Mutations in a minibinder designed against the DNA-invertase Hin

The target is the bacterial DNA-invertase Hin.

Target sequence: MEKAVCYVRVSTQEQALQGVSLEAQEERLRAYCTLQNLEIVAFFREEGVSASKPLHTRPEGKKLIEIVSKKQAAHVIALKLDRLFRDAIDALTCTRDWDQRGVSLHLVDMGGQTVNTATAMGRFFFSTMASFAELERNLIAERTTTALRHKKSHGEAYGPTPMGYDRAGDMLEANEEELGLIREMKSRREAGEPLRRIADWLNASGAPTKKGGRWYASTVSYVLQNALYS

Starting binder sequence: SRERLKRFFEEFEEIAEKGEDTPEKVMELFRRYGMYEAVEYLERIIENTKNSSGFFEGYAKLYEKMMEFYEREMR

Structure prediction before any mutation:
């Protein structure tokens, strides 16, 4: 019976969501290993850990990598890509290292199908991912640079989170509802509407400022002058 | 057919060996072999990556369509 290690993970945010429990994942992986006649030599459970950290930096992920490096298992079992990896490049790097060591990765539920890197279709799938990995790397770099450039260029001028965005750590994430308001504010201003009237419209509609207060002409002017919205 | 599947993998390997396996070339190859739904999911993966949403989401559907092609050609 060939030896396997299993890995399940939930983020802190996922702990509040039904159907993503560690127990549900574990049941699936144990059933798979039984069906495939695999001996589970270790079962790693990572609770409250984000996929944004590389596997080797996670407490349980580090242990998994040690078992694989010591050749104590030839199979790594997880439910889906996002239980193990942060992105396509991370997945490709790990699976290449494991393939060179004779270790196969099994993803038990990829769209209702099983990926096994020891099979022709599993290798084909990862080769296809590799063809798109350069695009992914470039887009991630552009997004990080844009967020940093925004923070640098606007940090002194604005201070707090600008209208149209929400702060996610050190990054800004688009707020579509607020961006819609900004587009309407611009449209009204371009049509010649006085700043005070635009503020009155916003207040009457119940739309709060980013700080939760009322709109004034100066507030509207400040938002409309922000280069972020150009 | 198994012959068609073998040719497909040979073509994929050839462009990969030449370093010409760009997203555009891979999608063109998929289209030539009738893998239109797989191409649709590849296009969504590009779009999701640009929007920083559902980073791995499209890959599960892509794999599903790749398996449909494989199973069809193995008959």
């Amino acid at each position: 019976m060939e030896k396997a290690v299993c890995y399940v993970r939930v983020s802190t945010q996922e702990q509040a969501l039904q159907g993503v429990s560690l127990e549900a994942q574990e049941e699936r992986l144990r059933a798979y290993c039984t069906l495939q006649n695999l001996e589970i030599v270790a079962f790693f459970r990572e609770e409250g850990v984000s996929a944004s950290k590389p596997l080797h930096t996670r407490p349980e992920g580090k242990k998994l990598i040690e078992i694989v490096s010591k050749k104590q298992a030839a199979h790594v079992i997880a439910l889906k890509l996002d239980r193990l990896f942060r992105d396509a490049i991370d997945a490709l790097t790990c699976t290449r290292d494991w393939d060179q060591r004779g270790v196969s990765l099994h993803l038990v539920d990829m769209g209702g199908q099983t990926v096994n890197t020891a099979t022709a279709m599993g290798r084909f799938f990862f080769s296809t991912m590799a063809s798109f990995a350069e695009l992914e790397r470039n887009l991630i770099a552009e997004r990080t640079t844009t967020a940093l450039r925004h923070k640098k260029s606007h940090g002194e001028a604005y201070g707090p989170t600008p209208m149209g965005y929400d702060r996610a750590g050190d990054m800004l994430e688009a707020n579509e509802e607020e961006l819609g308001l900004i587009r309407e504010m611009k449209s009204r201003r371009e049509a010649g509407e006085p700043l005070r009237r635009i503020a009155d419209w916003l207040n009457a509609s119940g739309a709060p400022t980013k700080k939760g207060g009322r709109w004034y002409a100066s507030t509207v002017s400040y938002v409309l002058q922000n280069a972020l919205y150009s | 057919s198994r012959e068609r599947l073998k040719r497909f993998f040979e073509e994929f390997e050839e462009i990969a060996e030449k370093g010409e396996d760009t997203p555009e070339k891979v999608m063109e190859l998929f289209r030539r072999y009738g893998m239109y739904e797989a191409v649709e999911y590849l296009e969504r993966i590009i779009e999701n990556t640009k929007n920083s949403s559902g980073f791995f989401e499209g890959y599960a559907k892509l794999y599903e369509k790749m398996m449909e092609f494989y199973e069809r050609e193995m008959r």

All structures and binding changes described here are computational predictions, not measurements.

Mutant 1. A60M and Y63I, both in binder helix 4, are expected to reduce affinity greatly. In the parent sequence, Ala60 touches target Met110, while Tyr63 lies against target Gln113, Thr114, Val115 and Phe125 and hydrogen-bonds to the Thr114 backbone. The mutant cannot be placed reliably. Isoleucine lacks the ring and hydroxyl, and methionine may crowd the site, but their effects cannot be separated.

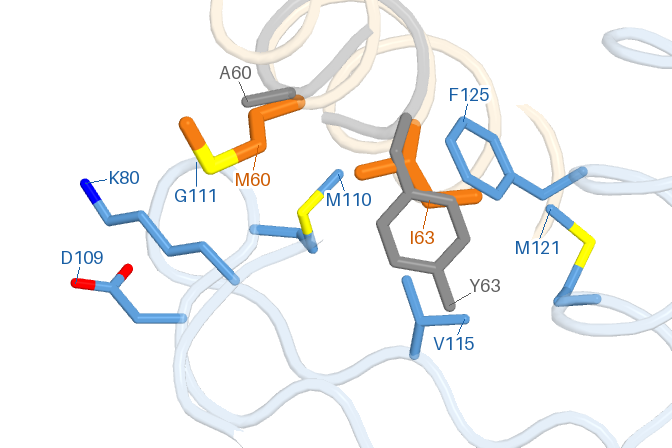
A60M and Y63I overlaid on the earlier pose near target Met110, Val115 and Phe125, with old side chains gray, new ones orange and target residues blue. Throughout, dashed lines are the polar contacts of just the one model drawn; the discussion ignores those that don't recur across predictions.

Mutant 2. With P23M in helix 2 and Y63L in helix 4, predicted affinity falls sharply. Binder Pro23 originally rests on target Phe132, and again no dependable pose emerges. Both mutants so far remove Tyr63, which suggests that an aliphatic side chain cannot replace it, although neither tests that change alone.

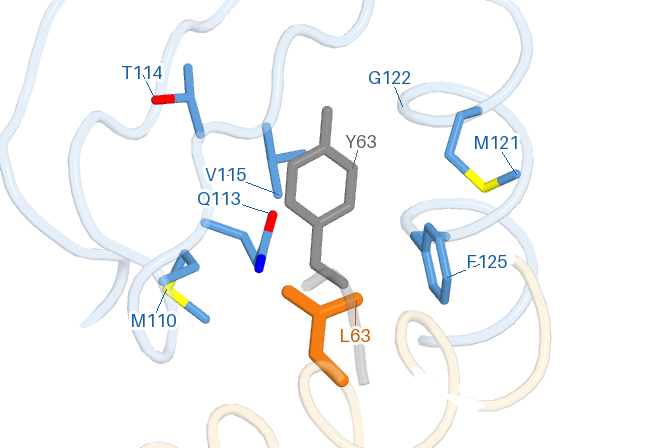
Y63L with target Gln113, Thr114, Val115 and Phe125.

Mutant 3. The helix 4 pair F56I and Y59G ranks far lower than the parent sequence. Binder Phe56 spans target Leu81, Asp82 and Phe85 through Ala88, whereas isoleucine reaches only Leu81. Binder Tyr59 covers target Phe125 and Met129, whereas glycine only grazes Phe125. The binder shifts, plausibly because removing both rings leaves much of this surface uncovered.

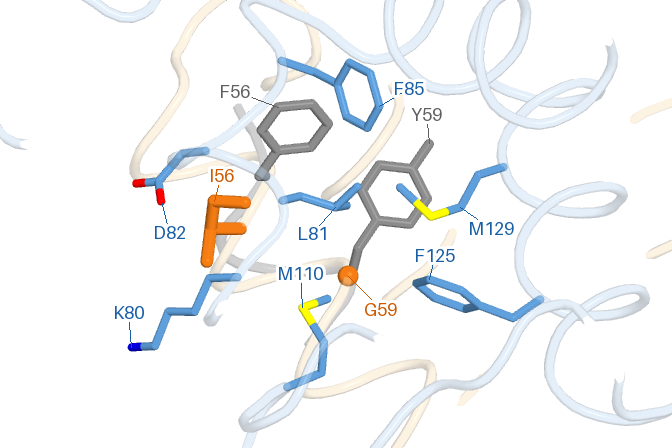
F56I and Y59G with target Leu81, Asp82, Phe85, Phe125 and Met129.

Mutant 4. D21E, in the loop after helix 1, is predicted to bind worse. Binder Asp21 hydrogen-bonds to target Ser131 through both backbone and side chain, but glutamate makes only marginal contact. Since the charge is unchanged, the extra methylene probably spoils the geometry.

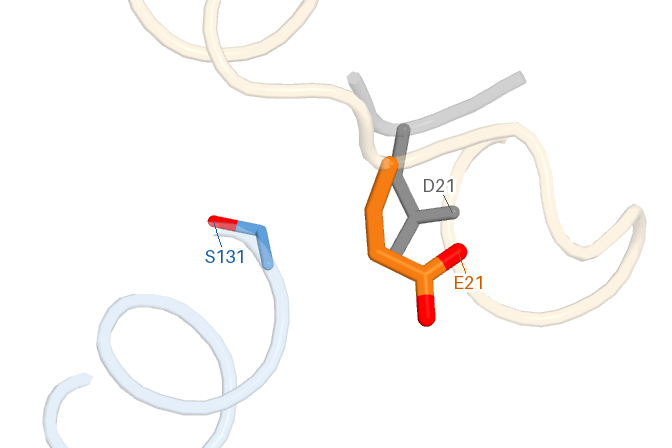
D21E with target Ser131.

Mutant 5. Predicted affinity falls with F12Y in helix 1. The binder's tyrosine meets target Phe124 and Ser127 just as phenylalanine does, so these contacts do not explain the result. The added hydroxyl finds no hydrogen-bond partner on the target and may be costly to bury.

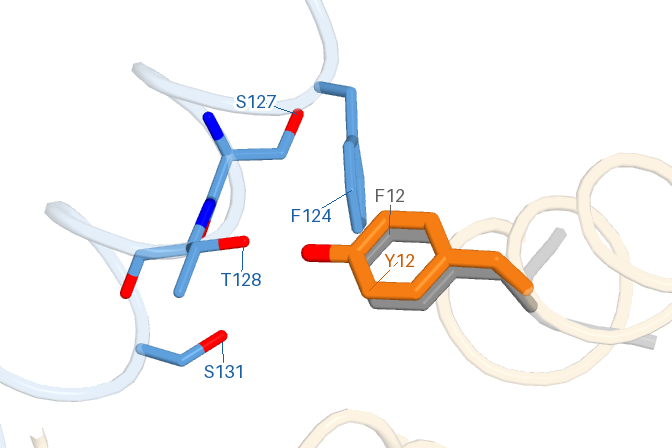
F12Y with target Phe124, Ser127, Thr128 and Ser131.

Mutant 6. F30L, in helix 2, is expected to reduce affinity substantially. Binder Phe30 sits against target Phe124, which leucine scarcely reaches. The pose moves, and the binder's Thr49 and Ser52 lose their contacts with target Leu139 and Arg143, respectively. Hydrophobicity alone seems insufficient without the reach of a ring.

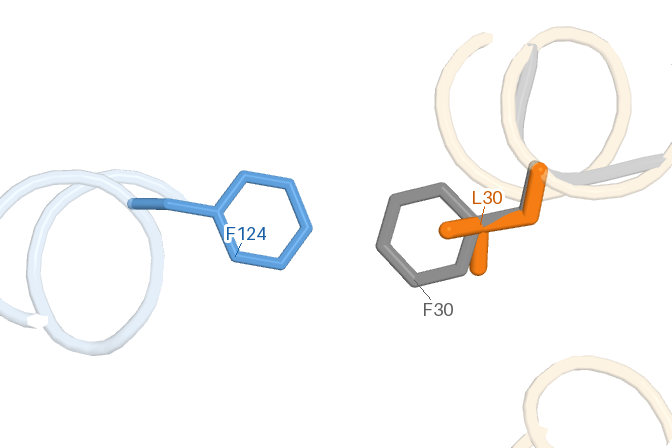
F30L with target Phe124, the old binder superposed on the new pose.

Mutant 7. F30Q, at the same position, ranks far lower. No reliable pose is obtained, so new contacts cannot be assigned. A flexible, polar amide is probably a poor substitute for an aromatic ring beside target Phe124.

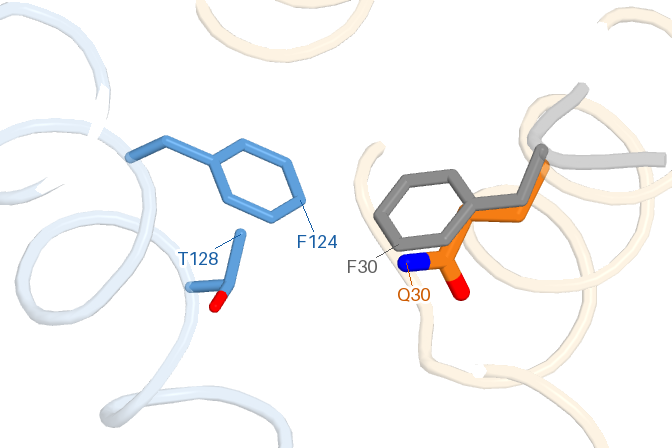
F30Q with target Phe124 and Thr128.

Mutant 8. I46L, in helix 3, leaves predicted affinity about the same. Leucine retains the isoleucine's contacts with target Phe132 and Leu135, suggesting that this hydrophobic patch accepts either branching pattern. The hydrogen bond from binder Ser52 to target Arg143 disappears at no evident cost. The parent sequence is kept.

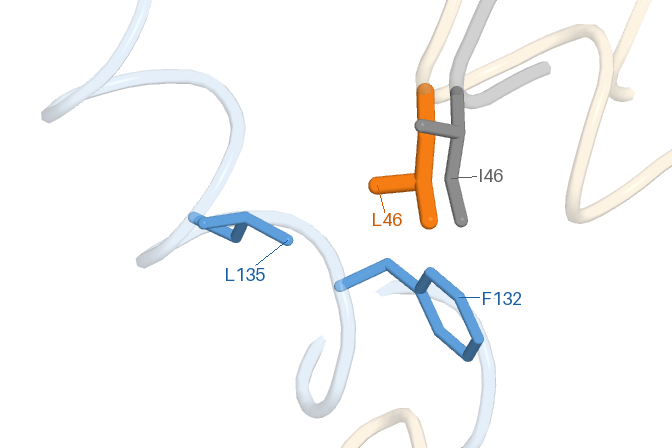
I46L with target Phe132 and Leu135.

Mutant 9. The helix 2 mutant V26S is predicted to bind worse. Binder Val26 presses against target Phe132, while the smaller, polar serine merely brushes Ser131 and Phe132. Binder Asp21 also loses its hydrogen bonds to target Ser131, so valine may help position the nearby loop.

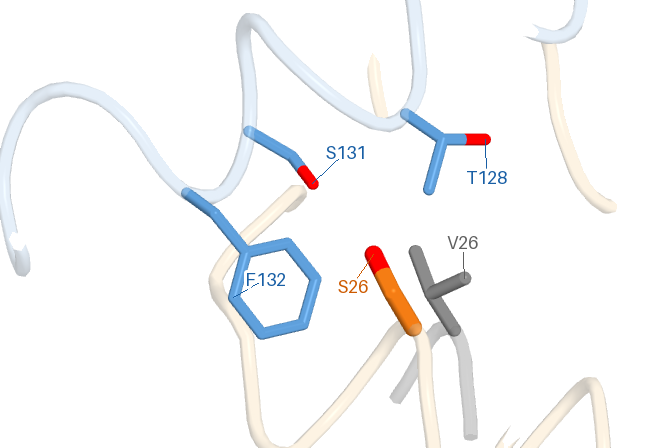
V26S with target Thr128, Ser131 and Phe132.

Mutant 10. Together, L42Y in helix 3 and Y59L in helix 4 are expected to reduce affinity. Tyrosine keeps the leucine's contact with target Phe132, but binder Leu59 holds only target Met129 and gives up Phe125. The pose shifts, and binder Val26 leaves target Phe132. Added bulk at 42, the missing ring at 59, or both could be responsible.

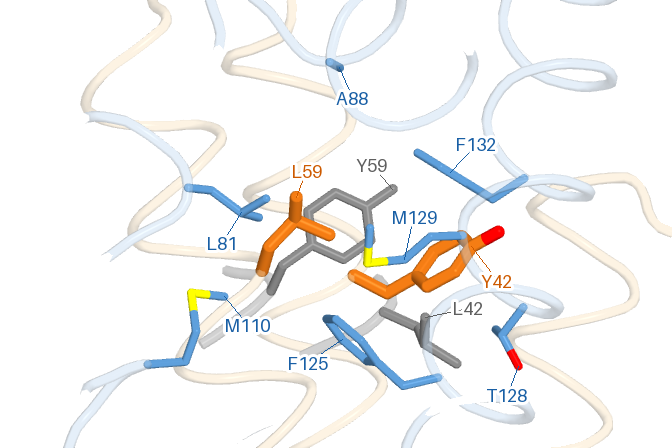
L42Y and Y59L with target Phe125, Met129 and Phe132.

Mutant 11. F12I, in helix 1, ranks lower than the parent sequence. Binder Phe12 contacts target Phe124 and Ser127, whereas isoleucine makes no consistent contact with the target. The shorter, branched side chain apparently cannot bridge the gap.

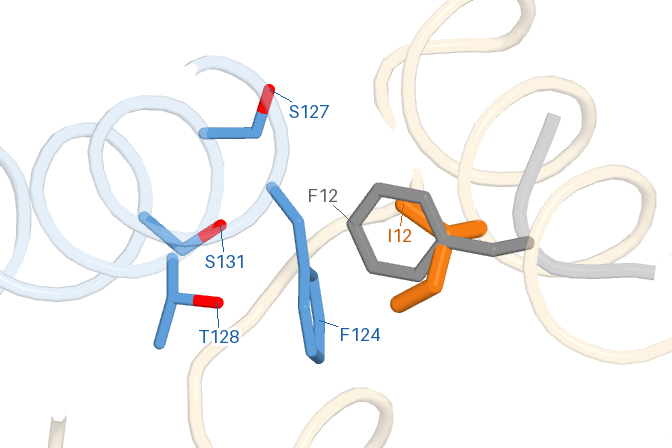
F12I with target Phe124, Ser127, Thr128 and Ser131.

Mutant 12. When V26I in helix 2 is combined with T49S in the loop after helix 3, predicted affinity falls. Binder Ile26 meets target Thr128 instead of Phe132, and binder Ser49 keeps target Glu136 but loses Leu139. As with V26S, the side-chain bond from binder Asp21 to target Ser131 is lost. Valine may be the best fit, although T49S could also contribute.

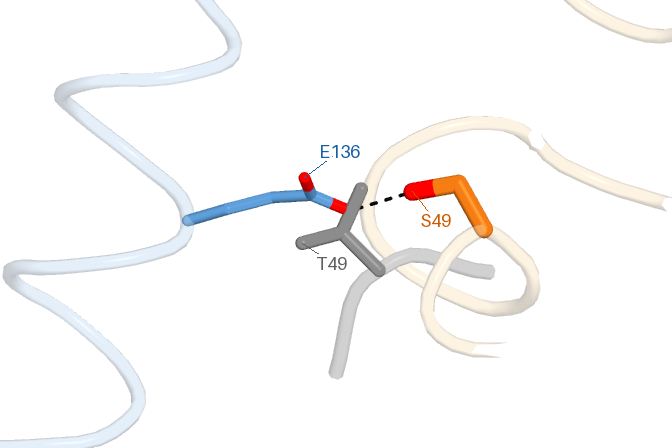
T49S with target Glu136, the old binder superposed on the new pose.

Mutant 13. Y59K, in helix 4, is predicted to bind much worse. Lysine still touches target Phe125 and Met129, so the contacts alone do not account for the drop. A likely cause is the exchange of a broad ring for a thin, charged side chain on a nonpolar surface.

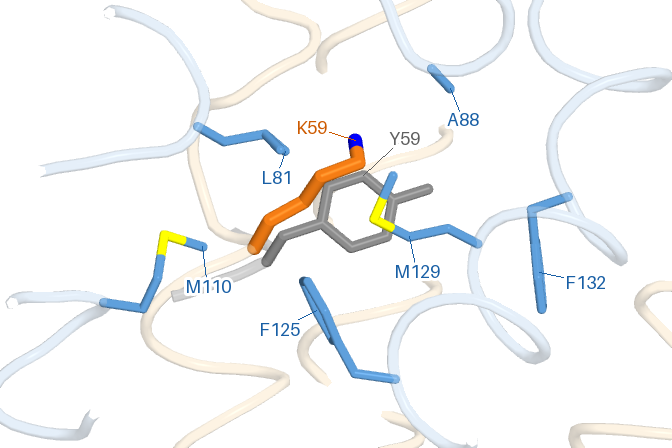
Y59K with target Phe125, Met129 and Phe132.

Mutant 14. F30Y in helix 2 and K50N in the loop after helix 3 are together expected to enhance affinity. Binder Tyr30 trades the contact with target Phe124 for a hydrogen bond to target Thr128. Binder Asn50 gives up the lysine's contact with target Leu139 and only skims Ile140 and Arg143. Unlike leucine or glutamine, tyrosine keeps a ring at 30, and its new bond is a plausible source of the gain, but neither mutation is tested alone. This mutant becomes the parent sequence.

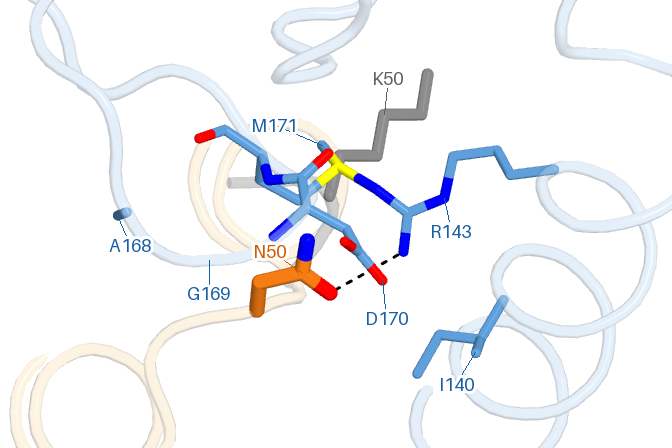
K50N with target Ile140 and Arg143, the old binder superposed on the new pose.

Mutant 15. F12I, now made in the new parent sequence, ranks far lower. This time the helix 1 isoleucine reaches target Phe124, though not Ser127, and the binder shifts. Binder Asp21 gains a salt bridge to target Arg123 but loses its backbone bond to Ser131, and binder Pro23 leaves target Phe132 and Leu135. The ring at 12 may therefore help hold the binder in register.

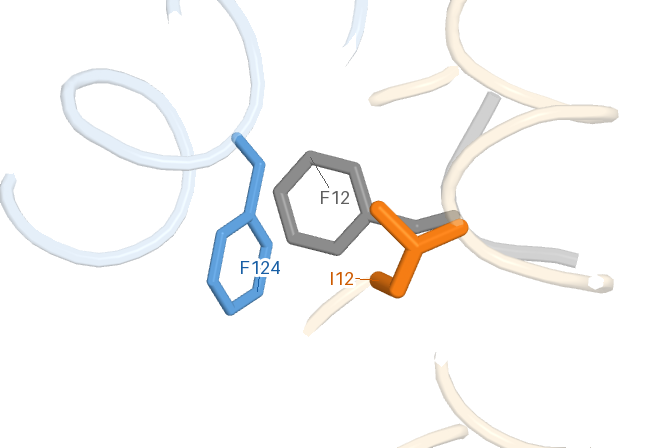
F12I with target Phe124, the old binder superposed on the new pose.

Mutant 16. With F55Y in helix 4, predicted affinity rises. In the parent sequence, binder Phe55 contacts only target Glu136. Tyrosine also lies against target Asp87 and Ala88, and it hydrogen-bonds to Glu136 and the Ala88 backbone. The hydroxyl probably suits this site because, unlike at position 12, it finds polar partners. The mutation is retained.

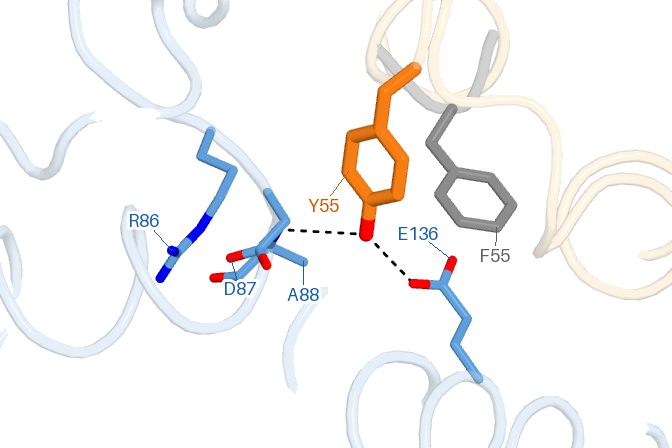
F55Y with target Arg86, Asp87, Ala88 and Glu136.

The best design overall is mutant 16, which carries F30Y, K50N and F55Y. It ranks far higher than the starting binder, and its interface is predicted with confidence.

Final binder sequence: SRERLKRFFEEFEEIAEKGEDTPEKVMELYRRYGMYEAVEYLERIIENTNNSSGYFEGYAKLYEKMMEFYEREMR

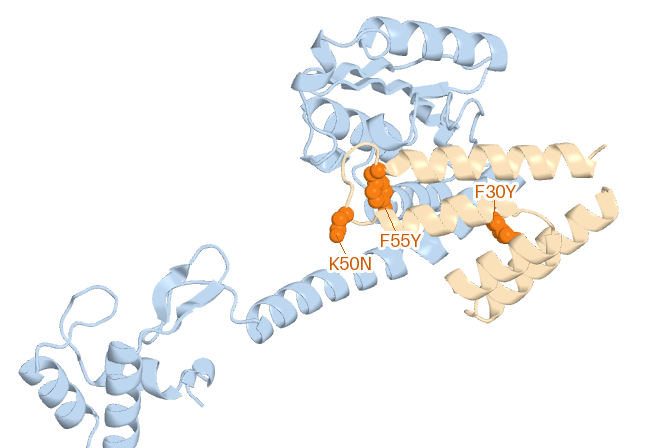
The final complex, with the target pale blue, the binder pale orange and side chains that differ from the start shown as orange spheres.

The predictions favor a binder that covers the hydrophobic face of the target helix bearing Met121, Phe124, Phe125, Met129 and Phe132, largely with aromatic side chains. On the binder, they favor phenylalanine at 12 against target Phe124 and Ser127, and tyrosine at 59 over target Phe125 and Met129. Binder Phe56, beside target Leu81 and the Phe85 loop, and Tyr63, beside target Gln113 through Val115, also appear worth keeping, although they are changed only in double mutants. Near target Phe132, valine is preferred at binder position 26, while 46 accepts isoleucine or leucine.

Polar groups are favored where they reach a partner: binder Asp21 with target Ser131, Tyr55 with target Glu136 and the Ala88 backbone, and Tyr30, introduced alongside Asn50, with target Thr128. The predictions disfavor replacing interface rings with aliphatic or flexible polar side chains, placing lysine at 59, lengthening Asp21, and adding a hydroxyl at 12, where the target offers it no hydrogen bond.